The target is a DUF6916 domain-containing protein from Sphingomonas, and the binder is an 82-residue minibinder.

Target sequence: MTELLTSAMFTPHIGSAFSVRMHEYEDVLTLVEVGDLPHGLPSEAREPFTLLFKGASTSILFDQQILALEHPVLGVTEIMLTPCGRDSGGGCFHYEAVFN
Starting binder sequence: NDFIDLAKEVLSNFLSDEIVEKFAEMLRGIEDEDEIFIKSLINILKEIRELLKEKDYKEAYKYLKNFVSLVIKRYYKRKRRQ

Structure prediction before any mutation:
């Protein structure tokens, strides 16, 4: 599933919101960047890329895991998200997805 | 250093000692990054170790690719800021 995804599918949706649900917890992740990825380990993926998301919650942190992200245009996409930072002053959490 | 030692332990299952040492140097360059990010990297390494114990090598390699990509991207992003 995720191996069929390309950066071009996400680029038009920079700034848009993705909904995430996990059991009783929800958040809204705004796609803030579609980035390039230096080549690392051998991979079958064409044109590796990254996605950077900013969550809306200041209290809920989703640990690194595969999450179902829902978008009104893209539908539901299962993406492995990794917490990678936080806004200053106890702000919202940042998450990165890697497609390699 | 517990983070780098764990990383070398896990990476040694997949990579030669020479490549593991080069990667360890990369990790030293980012070990003082945001604590949420470093904790995430540690958790990925622990997950890979558990998957190796379960002999789920395909899933372990998937997490390894994720780990390596995150480290490489952060390492080069940090170097550009300097």

Every structure and every binding effect described here is computed; none has been measured in a laboratory.

The first candidate makes three edits to the starting binder, the first parent sequence: I36→G in helix 3, and N66→D and R74→M in helix 4. It is predicted to bind much worse, so the parent sequence stays. In the parent, the binder's I36 sits against the target's P83, G85, R86 and F93, N66 lies on M80, and the side chain of R74 hydrogen-bonds to the backbone of C84. The variant has no reliably modelled position, so its new contacts can't be read. Glycine has no side chain with which to cover that strand surface, which probably contributes, but the three edits can't be separated here.

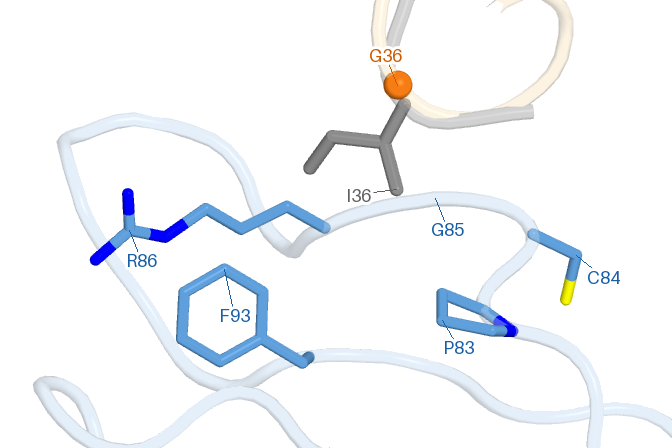
I36→G, laid onto the parent's pose, with the old side chain in gray, the new one in orange and the target's P83, C84, G85, R86 and F93 in blue. The close-ups each come from a single predicted structure, whose polar contacts are dashed; the text counts only contacts that most of the models share.

The second candidate carries one edit, K8→Y, in helix 1. Predicted binding is essentially unchanged, and the edit is not kept. Neither the lysine nor the tyrosine holds a steady contact with the target, so a large change of side chain here has little to act on.

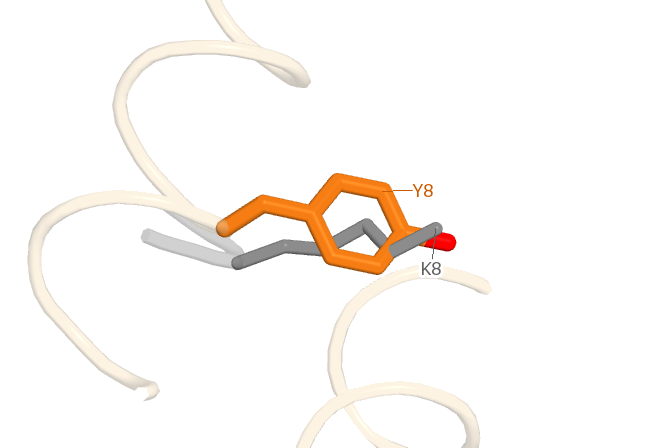
K8→Y in helix 1 of the binder, with no target residue close enough to be drawn.

Next, R74→E is tried alone in helix 4. The candidate ranks far lower than the parent sequence and is set aside. The arginine's hydrogen bond to the backbone of C84 is the contact at stake, and the model gives no trustworthy placement for the glutamate. The edit replaces a positive charge with a negative one, and the target's acidic E96 is close by, already paired with the binder's K73; repulsion is a likely part of the problem.

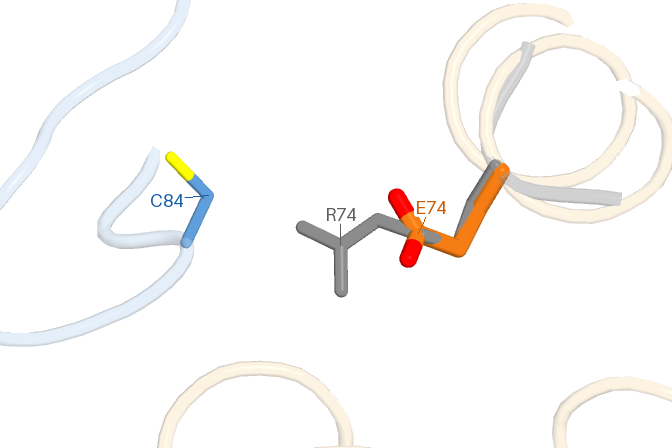
R74→E, laid onto the parent's pose, with the target's C84.

The same position now receives an aromatic residue: R74→Y. This candidate is predicted to bind better and becomes the new parent sequence. The hydrogen bond to C84's backbone disappears, and Y74 instead hydrogen-bonds to the target's E96 and rests against it. I36 loses its contact with R86 along the way. A neutral ring that can also hydrogen-bond probably suits the space beside an acidic residue.

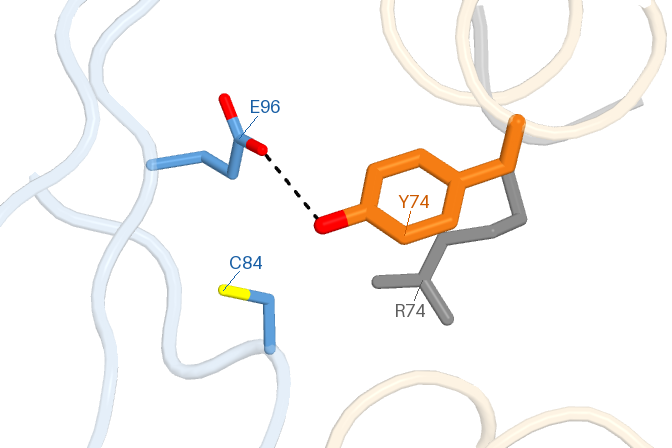
R74→Y in helix 4, with the target's C84 and E96.

In helix 3, I44→S replaces a greasy side chain with a small polar one. The candidate outperforms its parent in silico, and the serine is carried forward. I44 had lain against the target's Q64, a polar loop residue; S44 hydrogen-bonds to it. Elsewhere, N66 gains hydrogen bonds to Q64 and T82, and I36 regains R86, while L64 and V68 lose contact with L41 and I72 loses P38. Better matched polarity at Q64 may explain the gain, despite those losses.

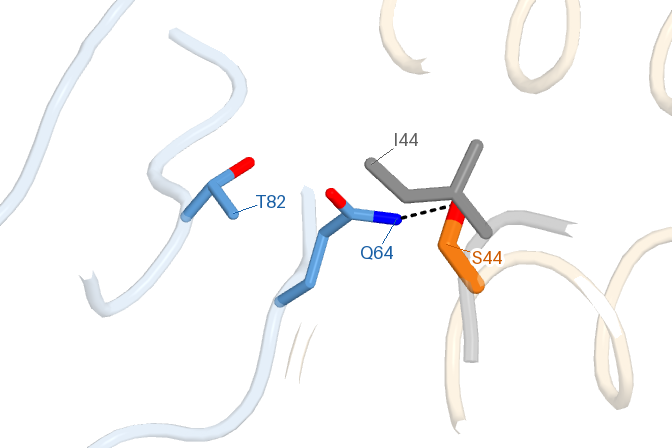
I44→S in helix 3, with the target's Q64 and T82.

N66→D, part of the first candidate, is now tested by itself. It is predicted to bind much worse, and N66 remains in the parent sequence. That asparagine hydrogen-bonds to Q64 and T82 and lies on M80, in the middle of the helix 4 contact surface. No confident position emerges for the aspartate. The two side chains are nearly the same size, so the added negative charge, set beside the apolar M80, is the likely culprit.

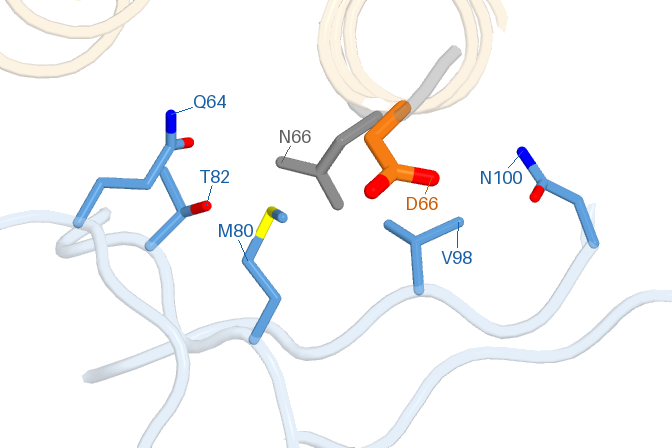
N66→D, laid onto the parent's pose, with the target's Q64, M80, T82, V98 and N100.

Y74→F removes only the hydroxyl group from the tyrosine gained earlier. Predicted binding is about the same, and the tyrosine stays. The hydrogen bond to E96 is gone, but F74 still lies against E96 and also reaches C84. Small shifts accompany it: S69 and I72 gain contacts with L37 and P38, R80 forms a salt bridge with D36, and K73 leaves L37. The aromatic ring seems to matter more here than the hydroxyl.

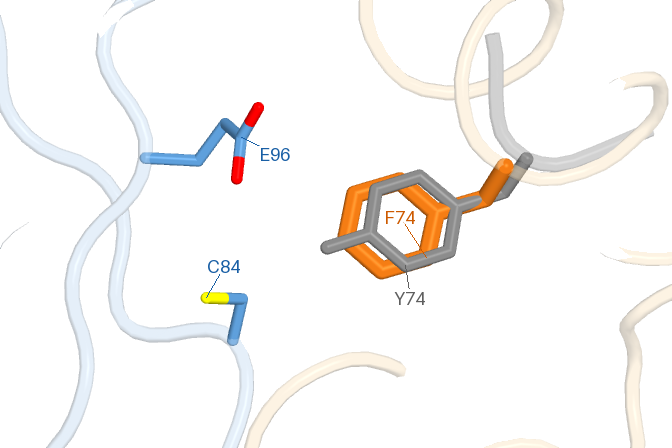
Y74→F in helix 4, with the target's C84 and E96.

I72→V trims a side chain near the target's loop. The candidate ranks level with the parent sequence, which is retained. I72 makes only marginal contact with H39, whereas V72 settles against P38, and S69 gains L37. Both residues are apolar and similar in size, which fits the small effect.

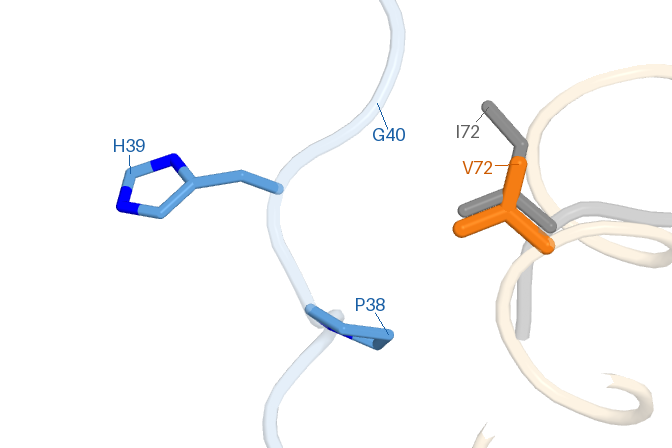
I72→V in helix 4, with the target's P38, H39 and G40.

Three helix 4 edits come together in the next candidate: N66→K, L70→V and K73→A. It is predicted to bind much worse, and none is kept. In the parent, N66 bonds to Q64 and T82; L70 fills against T82, E96 and V98; and K73 forms a salt bridge with E96, hydrogen-bonds to T50 and touches L37. The variant's pose isn't reliable. Alanine can't supply K73's positive charge, a plausible part of the loss, though the shares of the three edits remain unknown.

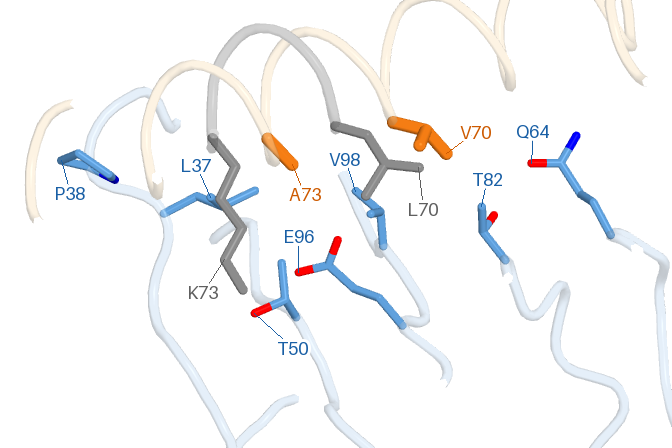
K73→A and L70→V in helix 4, with the target's L37, P38, T50, Q64, T82, E96 and V98.

F37→V shrinks an aromatic residue in helix 3. Predicted binding is reduced, and F37 stays. Both side chains touch the target's C84, so the contact survives in name; V68 and I72 even gain L41 and P38, while I36 loses R86. The smaller valine probably covers less of the surface around C84.

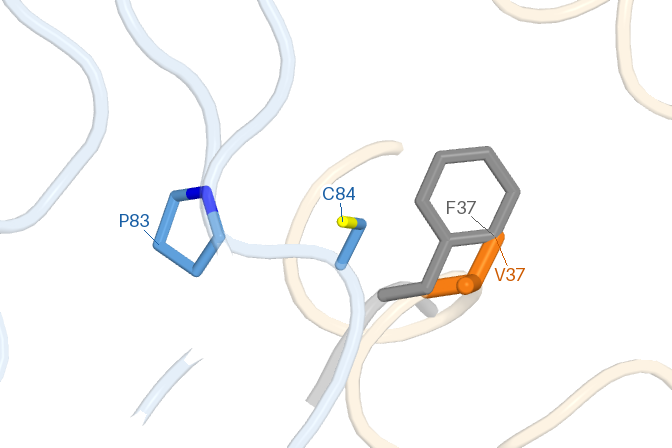
F37→V in helix 3, with the target's P83 and C84.

Another triple follows: I36→E in helix 3, with Y63→R and Y76→S in helix 4. The candidate ranks far lower and is dropped. I36 covers P83, G85, R86 and F93, Y63 lies on M80, and Y76 on P38; no replacement has a dependable pose. Putting a charge where I36 meets largely apolar neighbors is probably costly, but the edits were not tested apart.

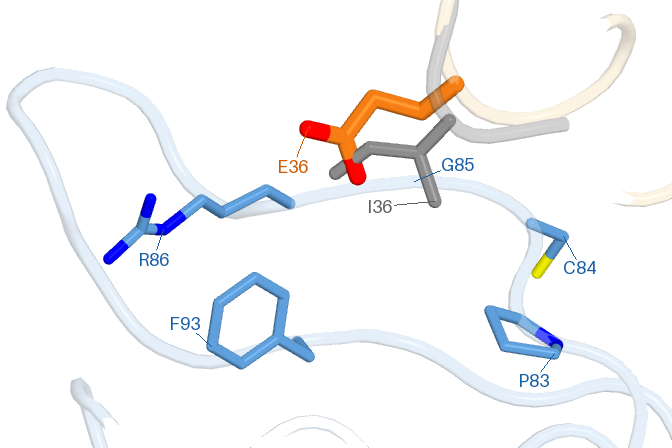
I36→E, laid onto the parent's pose, with the target's P83, C84, G85, R86 and F93.

The next candidate combines D34→Y, in the loop before helix 3, with Y74→Q and Y76→W in helix 4. It underperforms the parent sequence in silico, and all three edits are discarded. Y34 gains a firmer contact with G85, and W76 keeps P38, but Q74 loses its steady hold on E96. Contacts also shift elsewhere: S40 no longer lies on P83, and N66 loses its bond to T82, while L64 and V68 regain L41. Losing the ring at position 74 is a likely factor, though not an isolated one.

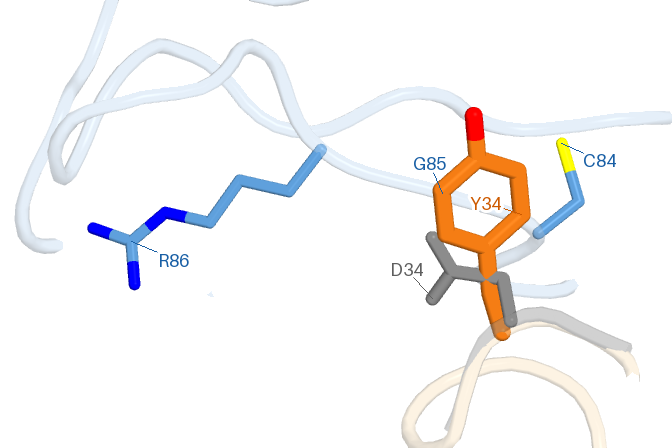
D34→Y in the loop before helix 3, with the target's C84, G85 and R86.

L52→K in helix 3 is joined by N66→V and S69→A in helix 4. This candidate is predicted to bind better, and all three edits enter the parent sequence. Position 52 has no steady target contact before or after. V66 gives up the hydrogen bonds to Q64 and T82 but covers M80 and V98; A69 gives up its bond to N100 and touches L37 as well as V98. Small apolar side chains plausibly suit this apolar patch, although the gain can't be divided among the edits.

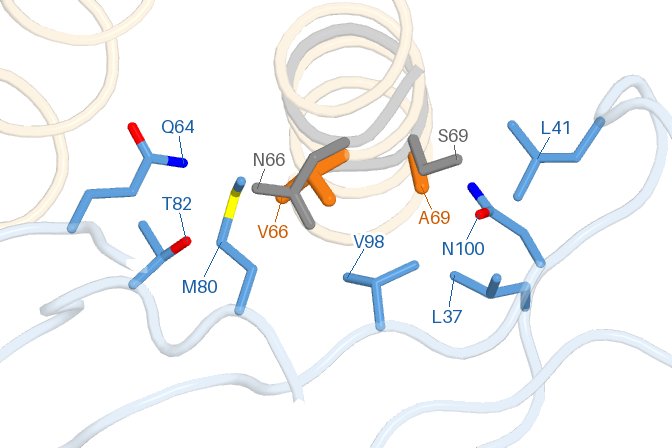
N66→V and S69→A in helix 4, with the target's L37, L41, Q64, M80, T82, V98 and N100.

Y63→F again takes a hydroxyl from a tyrosine, this time at the contact with Q64 and M80. Predicted binding is unchanged, and Y63 is retained. F63 touches the same two residues. Y61 and L64 pick up contacts around L41 and P42, while Y76 loses P38. The ring evidently accounts for the modelled contact without the hydroxyl.

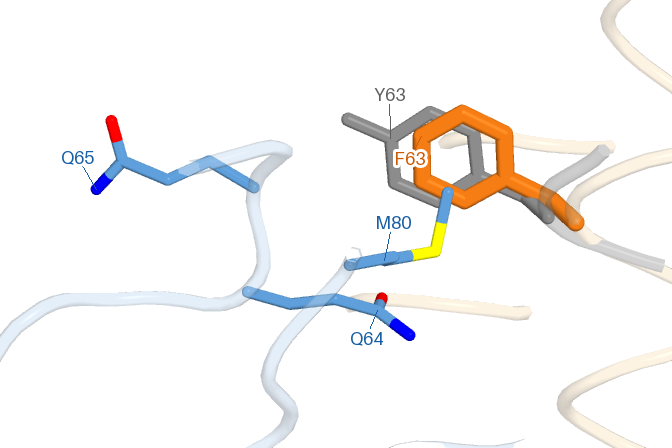
Y63→F in helix 4, with the target's Q64, Q65 and M80.

The following candidate pairs F37→L in helix 3 with Y61→R and V66→N in helix 4. It is predicted to bind worse, and the parent sequence stands. L37 still touches C84, and position 61 has no steady contact either way. N66 recovers hydrogen bonds to Q64 and T82 while keeping M80, but loses V98; K73 also loses a salt bridge with E33. The recovered bonds do not offset the whole set of changes, and the contacts don't show which edit costs most.

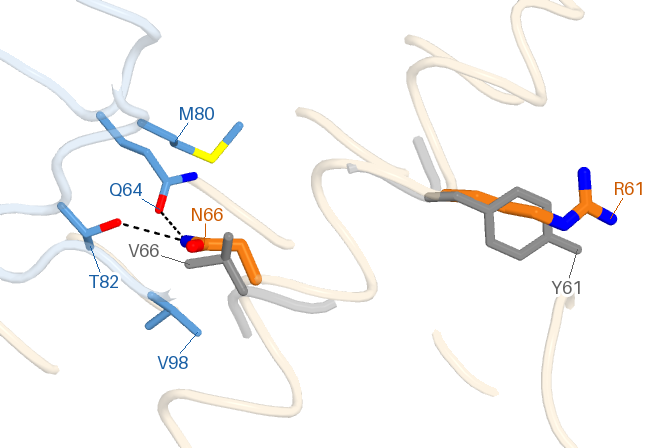
V66→N and Y61→R in helix 4, with the target's Q64, M80, T82 and V98.

The last candidate makes E47→T in helix 3 and K65→L and Y76→E in helix 4. Predicted binding is about the same, so the parent sequence is left as it is. Position 47 has no steady contact. L65 loses the backbone hydrogen bond to N100 and most of its contact there, K73 loses E33, and E76 still rests on P38. The contacts alone don't explain why these losses leave the ranking level.

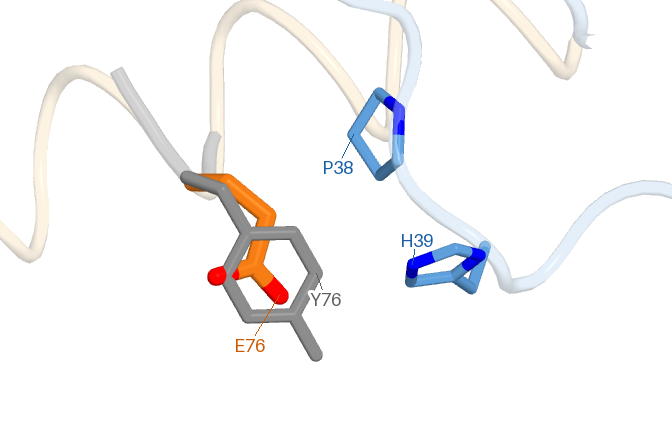
Y76→E in helix 4, with the target's P38 and H39.

The best design overall is therefore the one carrying I44→S, L52→K, N66→V, S69→A and R74→Y, and it is predicted to bind far better than the starting binder.

Final binder sequence: NDFIDLAKEVLSNFLSDEIVEKFAEMLRGIEDEDEIFIKSLINSLKEIRELKKEKDYKEAYKYLKVFVALVIKYYYKRKRRQ

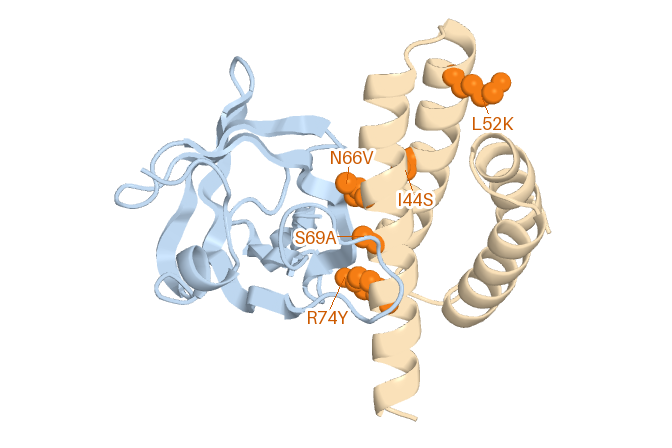
The whole final complex, with the target in pale blue, the binder in pale orange and the side chains that differ from the start as orange spheres.

For this target, the predictions favor a binder that presents helices 3 and 4 to a mostly apolar strand surface with a few polar and acidic points. I36 covers P83 through R86 and F93, and the predictions favor keeping it large and apolar; glycine and glutamate appeared only in failing combinations. F37 should probably stay aromatic, since valine alone ranked lower, and leucine did so in company. Position 44 favors a small polar residue facing Q64.

On helix 4, position 66 should avoid a negative charge. Asparagine is workable there, and valine appears in the best design, though its own effect was never isolated. Alanine at 69 carries the same doubt. Position 74 favors an aromatic ring beside E96, with or without the hydroxyl, and disfavors glutamate. K73, which pairs with E33 and E96, and L70, which fills against T82, E96 and V98, look worth preserving, but they were changed only together with N66. Positions 63 and 72 tolerate close apolar relatives, and position 8, away from the interface, offers little to gain.